Side-chain swaps in a nanobody designed against an HTH merR-type domain-containing protein

Target, from an Actinomycetota bacterium: MTSDDRLDPIDRALAELVSRPADATELLTLEQLAERTGVSIVLLEAIEREGFLAPVGQGADRRYTSADVATVEAGLALLDAGLPLGELLDLARRFDEAARGVADRAVDLFVRFVRDPVHGTAASREEATARLVAAFEEMLPAAGTVVAHHFRRLLLDRARARVEDTSP

Starting nanobody, numbered sequentially: QVQLQESGGGLVQAGGSLRLSCAASGTSVSDYIVGWYRQAPGKERELVAGIFGDGSTLYADSVKSRFTISRDNAKNTVYLQMNSLKPEDTAVYYCAAAPARSVGNEYWGQGTQVTVSS

Structure prediction before any mutation:
């Protein structure tokens, strides 16, 4: 018996939603991802080891998504701008560690203020599921947008502070 | 022509150490990402350690603190020092080398057997 068998039907539907690839317009093998991005398999496996690729499936059925392509392409842009690969991977590892607590808190807020009220107020199980799926599909991109814009602002602020501290 | 030759495998008792070598010819190893992979019977090949052109390294969690990857540019060789070996480390070990940006230019050694007895 898996943990999914112990969830009520509404939570099971949400668990299935979060298990699906968020951006599934492409399903690529590792070799196809390498060809698509021009990045060697050795480097792609290193990036995956650091947690920055999120393939679906297992073993020979493992596939990479359009989100993985976007991540690799963004990393290439940073390498092209002059960041050494080891420093980029270290920065990514540090970002992942810092972001985990915030992500846990965000999920807690979703459960407390979206999932629980929907569970308590929906007229039917089908209505509750539909409302949760719709809310999740709206809120996930919104959270990503807020984080991306805020982090960009922080980077600019820190860069400005660094320039103002450097006296000619 | 780029060629990679592994050496240093063998039979060792649990708790022991081995040092694998990956000697490269036809290119400078410092221009490549070099990875040590292993494949046990019935298992998928896995990356266990990598070293990049800038000297930075990475390790699989299962071997972290026990394995050390290093590079000697004068000998054009990458090493994998394996300490505190366990029976589950038994596998064929391969080195692979590729530039960061390349498709189809991955080079692989023939592999060297490591067997850890209890």
């Amino acid at each position: 018996m898996t943990s999914d068998d112990r969830l009520d039907p509404i939570d099971r539907a949400l668990a299935e939603l979060v298990s699906r690839p968020a951006d599934a317009t492409e399903l690529l093998t590792l070799e196809q991802l390498a060809e698509r991005t021009g990045v060697s398999i050795v480097l792609l496996e290193a990036i995956e080891r650091e947690g920055f690729l999120a393939p679906v499936g297992q073993g020979a059925d493992r596939r990479y998504t359009s989100a993985d392509v976007a991540t690799v392409e963004a990393g290439l842009a940073l390498l092209d701008a002059g960041l050494p690969l080891g420093e980029l991977l270290d920065l990514a590892r540090r970002f992942d560690e810092a972001a985990r607590g915030v992500a846990d808190r965000a999920v807690d807020l979703f459960v407390r203020f979206v999932r629980d009220p929907v569970h308590g107020t929906a007229a039917s199980r089908e209505e509750a599921t539909a409302r949760l799926v719709a809310a999740f599909e709206e809120m996930l991109p919104a959270a990503g947008t807020v984080v991306a814009h805020h982090f960009r602002r922080l980077l600019l602020d820190r860069a400005r502070a660094r320039v103002e501290d450097t006296s000619p | 022509q780029v060629q990679l030759q592994e050496s240093g495998g063998g039979l060792v008792q649990a708790g022991g150490s081995l040092r694998l070598s990956c000697a490269a010819s036809g290119t400078s190893v410092s221009d490549y990402i070099v990875g040590w992979y292993r494949q046990a019977p019935g298992k998928e090949r896995e990356l266990v350690a990598g070293i990049f052109g800038d000297g930075s390294t990475l390790y699989a969690d299962s071997v972290k603190s026990r394995f050390t990857i290093s590079r000697d540019n004068a000998k054009n060789t990458v090493y994998l020092q394996m300490n505190s070996l366990k029976p589950e480390d038994t596998a064929v070990y391969y080195c692979a080398a590729a530039p960061a940006r390349s498709v189809g230019n991955e080079y692989w050694g023939q592999g060297t057997q490591v067997t850890v007895s209890s």

All structures and binding outcomes described here were predicted by computation rather than measured.

Step 1. The nanobody swaps Leu58→Thr + Ala96→Asn were predicted to weaken binding. In CDR2, Leu58 had rested against the target's helical residues Ala46 and Arg49. The shorter, polar threonine kept Ala46 and hydrogen-bonded to target Glu50 but lost Arg49, while position 96 only grazed target Val42 either way. The nanobody's Arg45 also lost its salt bridge to target Glu45. Neither swap could be blamed alone, and the starting sequence remained the working design.

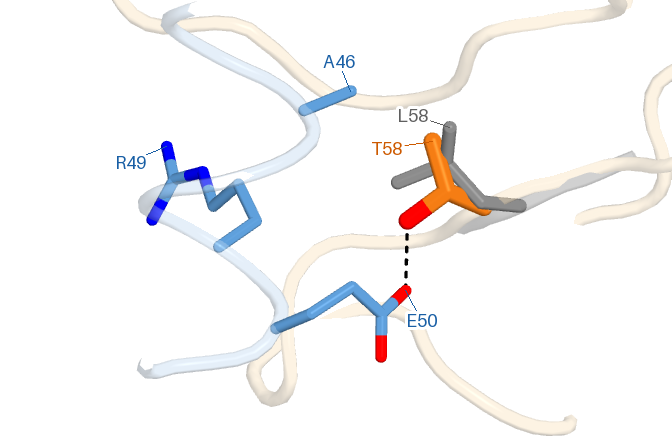
Leu58→Thr near target Ala46, Arg49 and Glu50, with the old side chain gray, the new one orange and target residues blue. Throughout, dashed lines are the polar contacts of just the one model drawn; the text goes by what most predictions agree on, which may be fewer bonds.

Step 2. With Ile33→Tyr + Ala98→His, predicted binding was much weaker. Ile33 in CDR1 had covered the target's hydrophobic Val42, Leu43 and Leu85, and Ala98 in CDR3 had also touched Val42. The variant could not be placed reliably on the target, so its contacts were unknown. Bulky rings may have crowded a snug, nonpolar site. The pair was discarded.

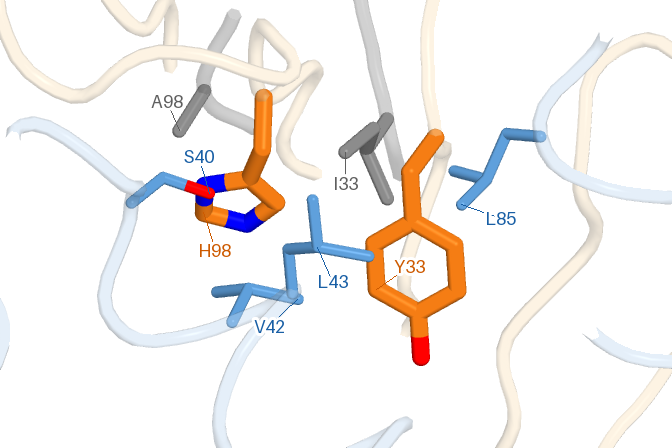
Ile33→Tyr + Ala98→His beside target Ser40, Val42, Leu43 and Leu85.

Step 3. Ser56→Phe + Thr57→Ile, both in CDR2, was predicted to be beneficial. Ser56 had hardly reached target Gly86, whereas phenylalanine lay across the helical surface of Gly86, Leu89, Asp90 and Arg93. Position 57, previously without a lasting contact, gained a backbone hydrogen bond to target Arg93. Glycine leaves room on a helix for a flat ring, which plausibly contributed. Both swaps entered the working design.

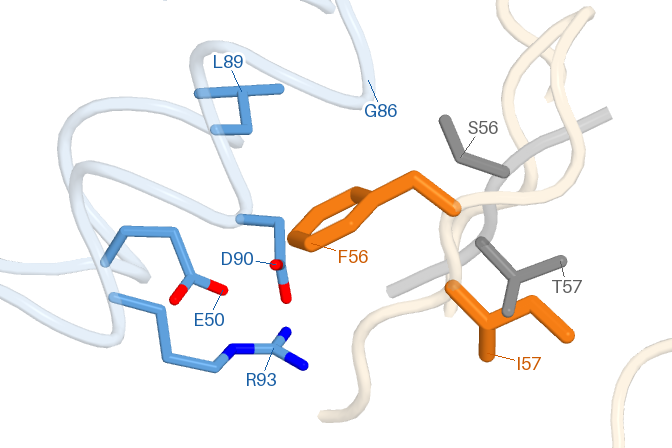
Ser56→Phe + Thr57→Ile with target Gly86, Leu89, Asp90 and Arg93.

Step 4. Predicted binding was weaker after Leu58→Tyr. In the working design, leucine sat against target Ala46; tyrosine gave that up and leaned on target Arg49 instead. Because this swap came alone, it suggested that a large aromatic side chain fitted this helix less well than a compact aliphatic one. Leucine stayed.

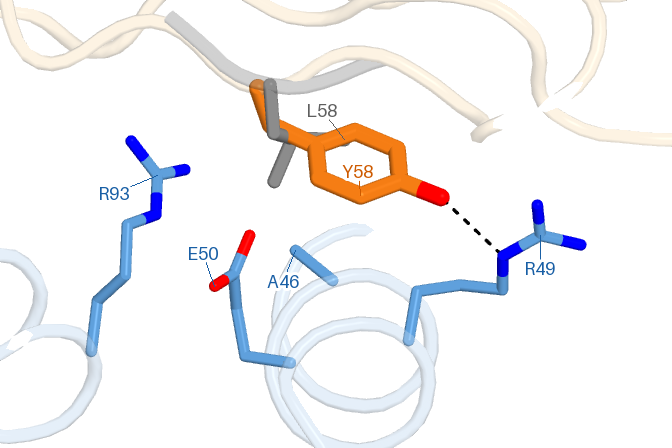
Leu58→Tyr near target Ala46, Arg49, Glu50 and Arg93.

Step 5. Pro99→Arg, in CDR3, was predicted to strengthen binding and was carried forward. Both residues made the same backbone hydrogen bond to Ser40 in a target loop, so direct contacts did not explain the gain. Nearby, the nanobody's Ser102 moved its backbone pairing from target Gly38 to Ser40, and its Val103 reached target Ala34. Removing proline's constraint may have let CDR3 settle differently.

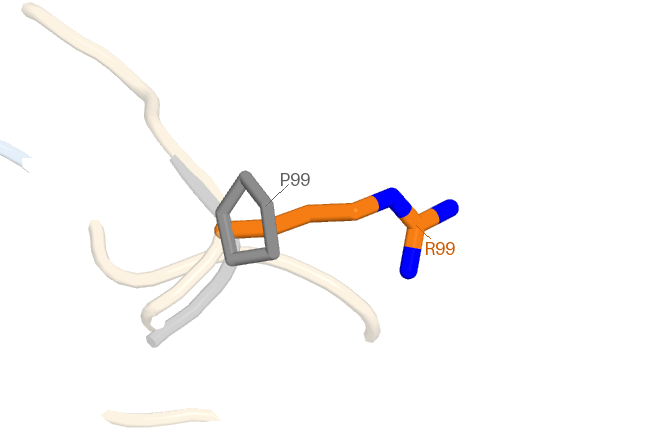
Pro99→Arg, with no target residue close enough to be drawn.

Step 6. The pair Phe52→Gly + Arg99→His was predicted to be deleterious. Phe52 in CDR2 had been nestled among target Leu43, Ala46, Leu85 and Leu89, and glycine kept none of these contacts. The nanobody's Phe56 also lost target Arg93, while His99 preserved the backbone bond to target Ser40. Uncovering hydrophobic surface was a plausible cost, though histidine's share was unknown. Neither swap was kept.

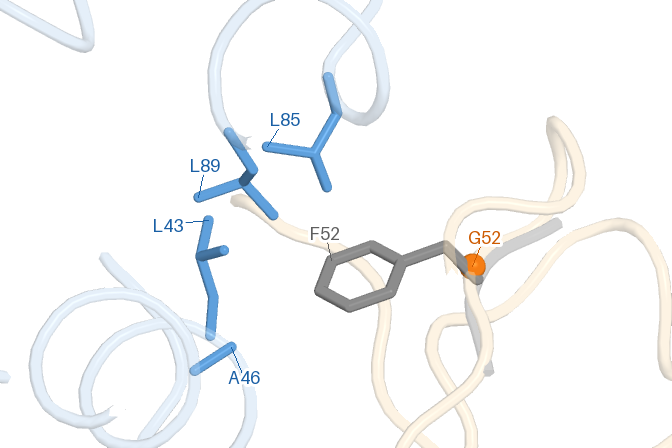
Phe52→Gly among target Leu43, Ala46, Leu85 and Leu89.

Step 7. For Phe52→Thr + Ala100→Ile, predicted binding was stronger. Threonine retained only target Leu85 from the ring's contacts. In CDR3, however, Ile100 kept alanine's backbone pairing with target Ser40 and added side-chain contact with target Leu43, Leu79 and Leu85. Isoleucine seemed to cover part of the same leucine patch from another direction, perhaps making the ring dispensable. The swaps joined the working design together, their separate effects untested.

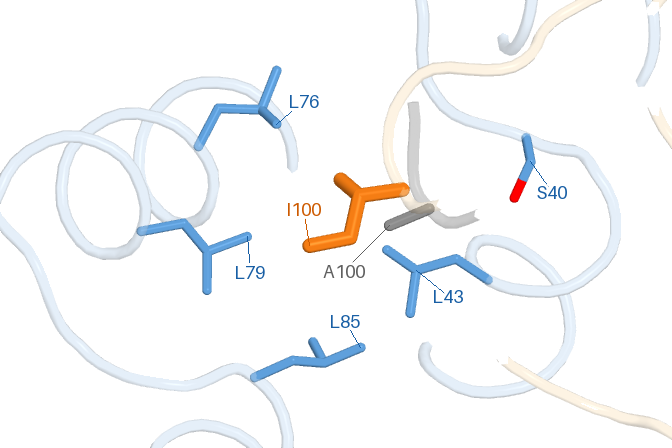
Ala100→Ile with target Ser40, Leu43, Leu76, Leu79 and Leu85.

Step 8. Asp54→Gln + Glu106→Pro was predicted to weaken binding sharply and was dropped. In CDR2, Gln54 preserved the hydrogen bond to the target's Gly86 backbone and added contact with its Pro84. In CDR3, Pro106 traded a hydrogen bond to the target's Ile41 backbone for nonpolar contact with Ile41 and Val42. The nanobody's Val103 came away from target Ala34, Gly38 and Val39. Proline may have distorted CDR3, but glutamine could not be ruled out.

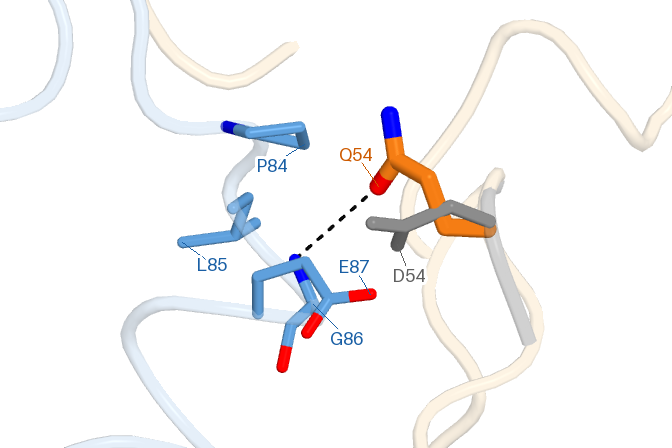
Asp54→Gln beside target Pro84, Leu85, Gly86 and Glu87.

Step 9. Tyr59→Trp + Ile100→Tyr gave weaker predicted binding. Trp59 in CDR2 lost the backbone hydrogen bond to target Arg49. Tyr100 kept target Ser40, Leu43 and Leu79, reached Leu76 and hydrogen-bonded to Asp80, but left Leu85. The added contacts evidently did not compensate, and either larger ring might have fitted poorly. The working design was unchanged.

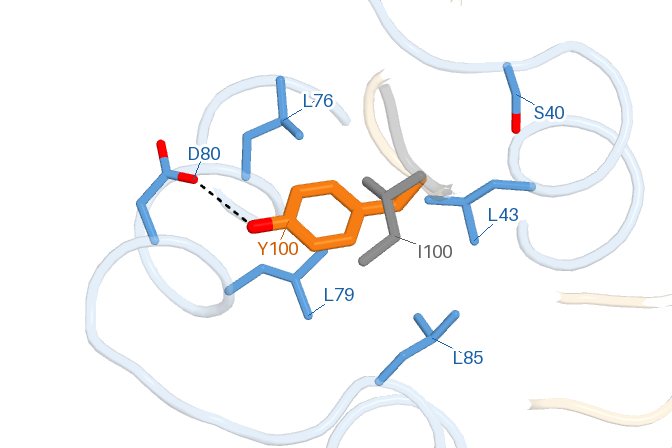
Ile100→Tyr with target Ser40, Leu43, Leu76, Leu79, Asp80 and Leu85.

Step 10. Leu58→Val + Ala98→Gly was predicted to be neutral. Valine held target Ala46 and Arg49, as leucine had, and also touched Glu50. Glycine largely gave up alanine's contact with target Val42, while the nanobody's Glu46 gained a salt bridge to target Arg49. A smaller aliphatic residue thus seemed tolerable at position 58, at least in this pairing. Neither swap was adopted.

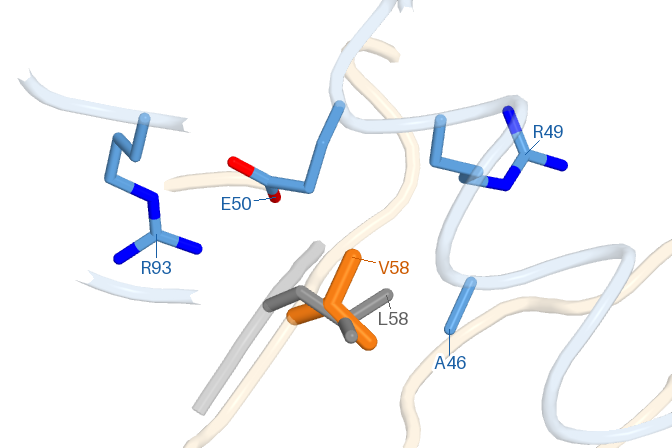
Leu58→Val near target Ala46, Arg49, Glu50 and Arg93.

Step 11. On its own, Phe56→Asp was predicted to be deleterious. The ring had by then spanned target Glu50, Gly86, Leu89, Asp90 and Arg93. Aspartate kept Gly86 and formed a salt bridge with Arg93, but placed its negative charge near Asp90. Lost surface coverage, perhaps with some repulsion, apparently outweighed the ion pair, and phenylalanine stayed.

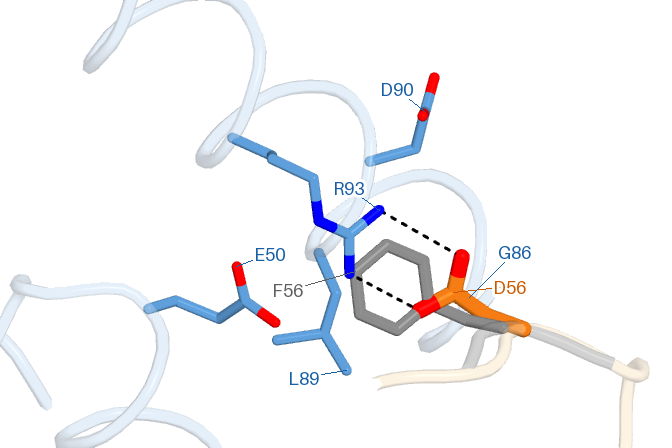
Phe56→Asp facing target Glu50, Gly86, Leu89, Asp90 and Arg93.

Step 12. Predicted binding was essentially unchanged by Ile57→Met + Val103→Ile. Methionine kept the bond to target Arg93, as suits a backbone interaction. In CDR3, Ile103 lost valine's contacts with target Ala34, Gly38 and Val39, while the nanobody's Glu106 gained contacts with target Ile41 and Val42. The valine contacts were probably either minor or compensated. The pair was not retained.

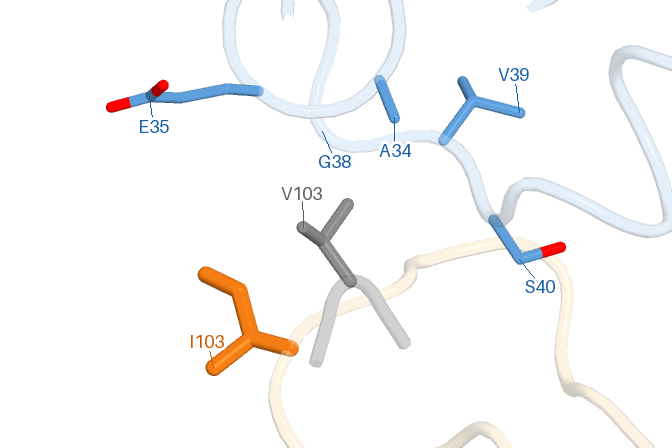
Val103→Ile near target Ala34, Glu35, Gly38, Val39 and Ser40.

Step 13. Phe56→Ser + Ile57→Thr, which restored both starting residues, was predicted to weaken binding. Serine touched target Gly86 and hydrogen-bonded to its backbone but left Glu50, Leu89, Asp90 and Arg93 uncovered. Thr57 lost the backbone bond to target Arg93. The contacts gained in step 3 therefore still appeared to matter, and the reversal was rejected.

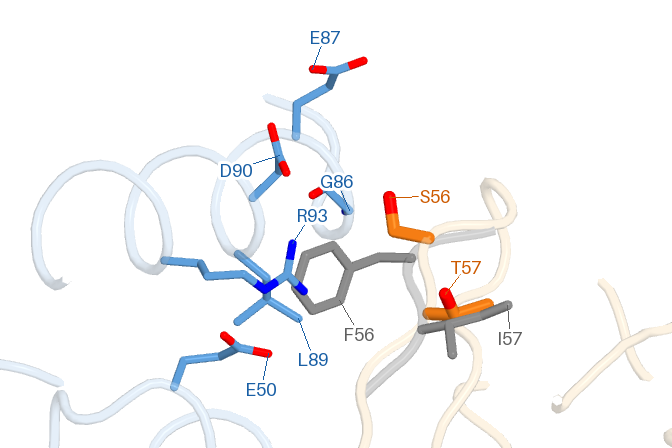
Phe56→Ser + Ile57→Thr with target Glu50, Gly86, Leu89, Asp90 and Arg93.

Step 14. With Phe56→Ser alone, predicted binding was far weaker, and the swap was discarded. Serine again engaged only target Gly86. This isolated the ring's contribution: a small polar residue apparently could not replace its broad contact, even with Ile57 present. The contacts did not explain why the loss exceeded that of step 13.

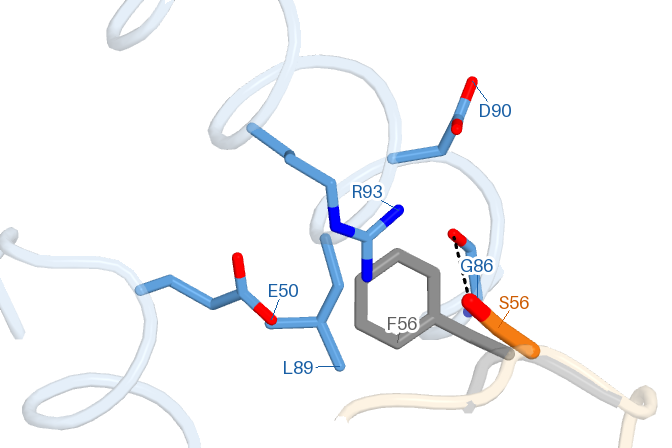
Phe56→Ser facing target Glu50, Gly86, Leu89, Asp90 and Arg93.

Step 15. Asp54→Gly + Glu106→Asn was predicted to be deleterious. Both acidic residues had hydrogen-bonded to the target backbone, Asp54 at Gly86 and Glu106 at Ile41. Glycine made no lasting contact, and asparagine only brushed target Ser40 and Ile41. Carboxylates are good partners for exposed backbone amides, but this step could not show whether either lost bond was responsible. Both acids stayed.

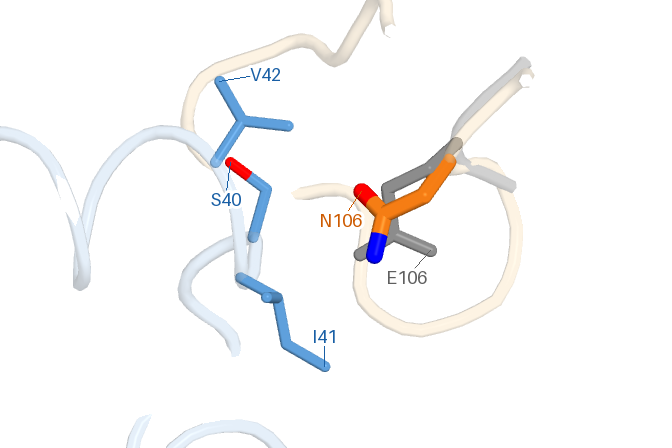
Glu106→Asn near target Ser40, Ile41 and Val42.

Step 16. Ser102→Ala, in CDR3, left predicted binding about the same. In the working design, serine only skimmed target Gly38 and Ser40, and alanine did likewise. The hydroxyl therefore seemed to contribute little beside this target loop. With nothing gained, serine was retained.

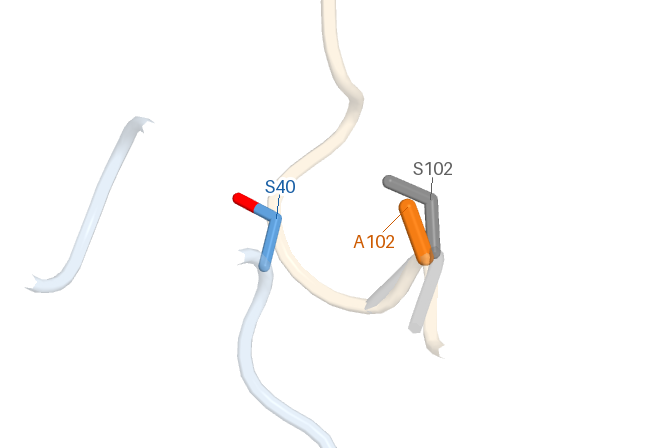
Ser102→Ala beside target Ser40.

Step 17. Phe56→Ser + Arg99→Pro was predicted to weaken binding greatly. Serine once more reduced the ring's broad footprint to target Gly86, while Pro99 kept the backbone bond to target Ser40. Serine alone had caused a similarly large loss in step 14, so little could be inferred about proline. Neither swap was carried forward.

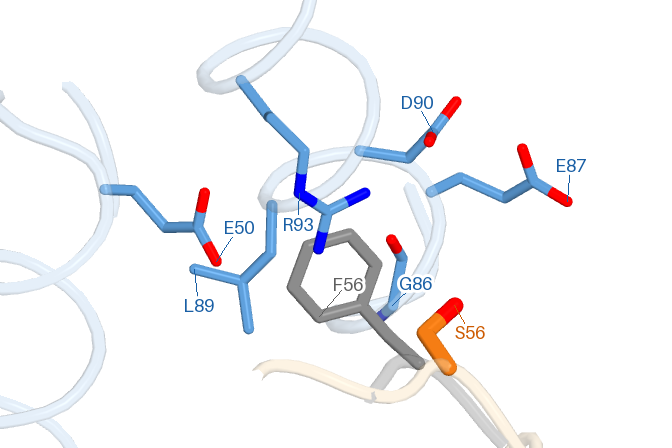
Phe56→Ser with target Glu50, Gly86, Glu87, Leu89, Asp90 and Arg93.

Step 18. Glu106→Ala was predicted to be neutral and was not adopted. Alanine lost the hydrogen bond to the target's Ile41 backbone and scarcely touched its Val42. That bond therefore looked dispensable, which suggested that the losses in steps 8 and 15 arose from position 54 or from the particular residues introduced at 106.

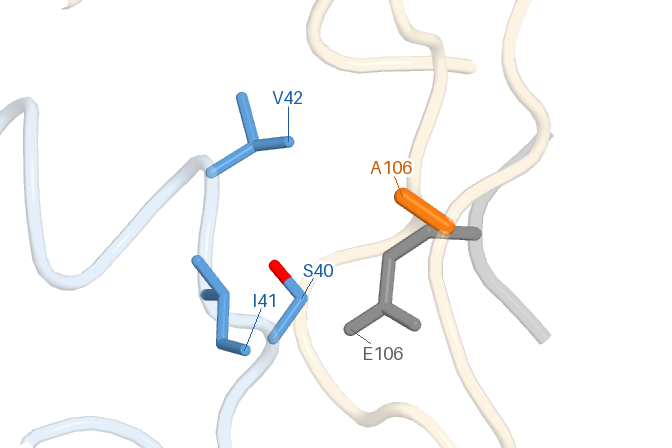
Glu106→Ala near target Ser40, Ile41 and Val42.

The best design overall was that of step 7, carrying Phe52→Thr + Ser56→Phe + Thr57→Ile + Pro99→Arg + Ala100→Ile. Its predicted binding was much stronger than the starting nanobody's, and its interface was modelled with confidence.

Final nanobody: QVQLQESGGGLVQAGGSLRLSCAASGTSVSDYIVGWYRQAPGKERELVAGITGDGFILYADSVKSRFTISRDNAKNTVYLQMNSLKPEDTAVYYCAAARIRSVGNEYWGQGTQVTVSS

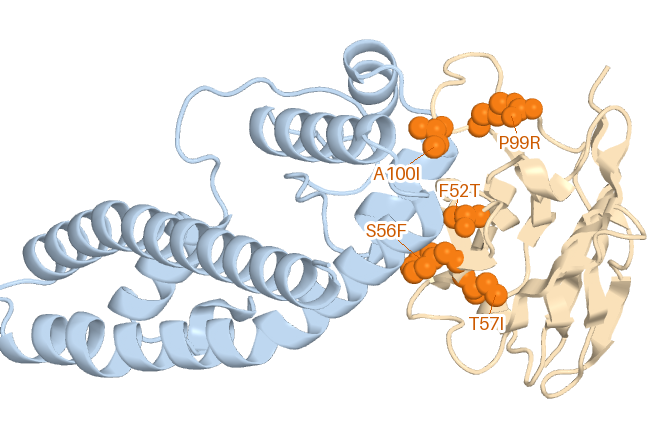
The final complex, with the target pale blue, the nanobody pale orange and side chains that differ from the start as orange spheres.

For this target, the predictions favored broad nonpolar coverage of its helices. The clearest preference was for phenylalanine at nanobody position 56, over target Gly86, Leu89, Asp90 and Arg93. Aliphatic side chains suited the rest: Ile33 and Ile100 on the target patch around Leu43 and Leu85, and leucine or perhaps valine at 58 against target Ala46 and Arg49. Arginine was preferred to proline at 99, for reasons that remained uncertain.

Polar contacts framed this core. Nanobody positions 99 and 100 bonded through their backbones to target Ser40, position 57 to Arg93 and position 59 to Arg49. The nanobody's Asp54 bonded to the target's Gly86 backbone, and its Asp61 and Arg101 formed salt bridges with target Arg49 and Asp80, although none was tested alone. Positions 102 and 106 tolerated alanine.

The predictions argued against serine or aspartate at 56 and tyrosine at 58. More tentatively, because these swaps came in pairs, they disfavored bulky rings at 33, 98 and 100, tryptophan at 59, proline at 106 and glycine at 52 or 54. A new hydrogen bond or salt bridge generally did not make up for lost nonpolar contact.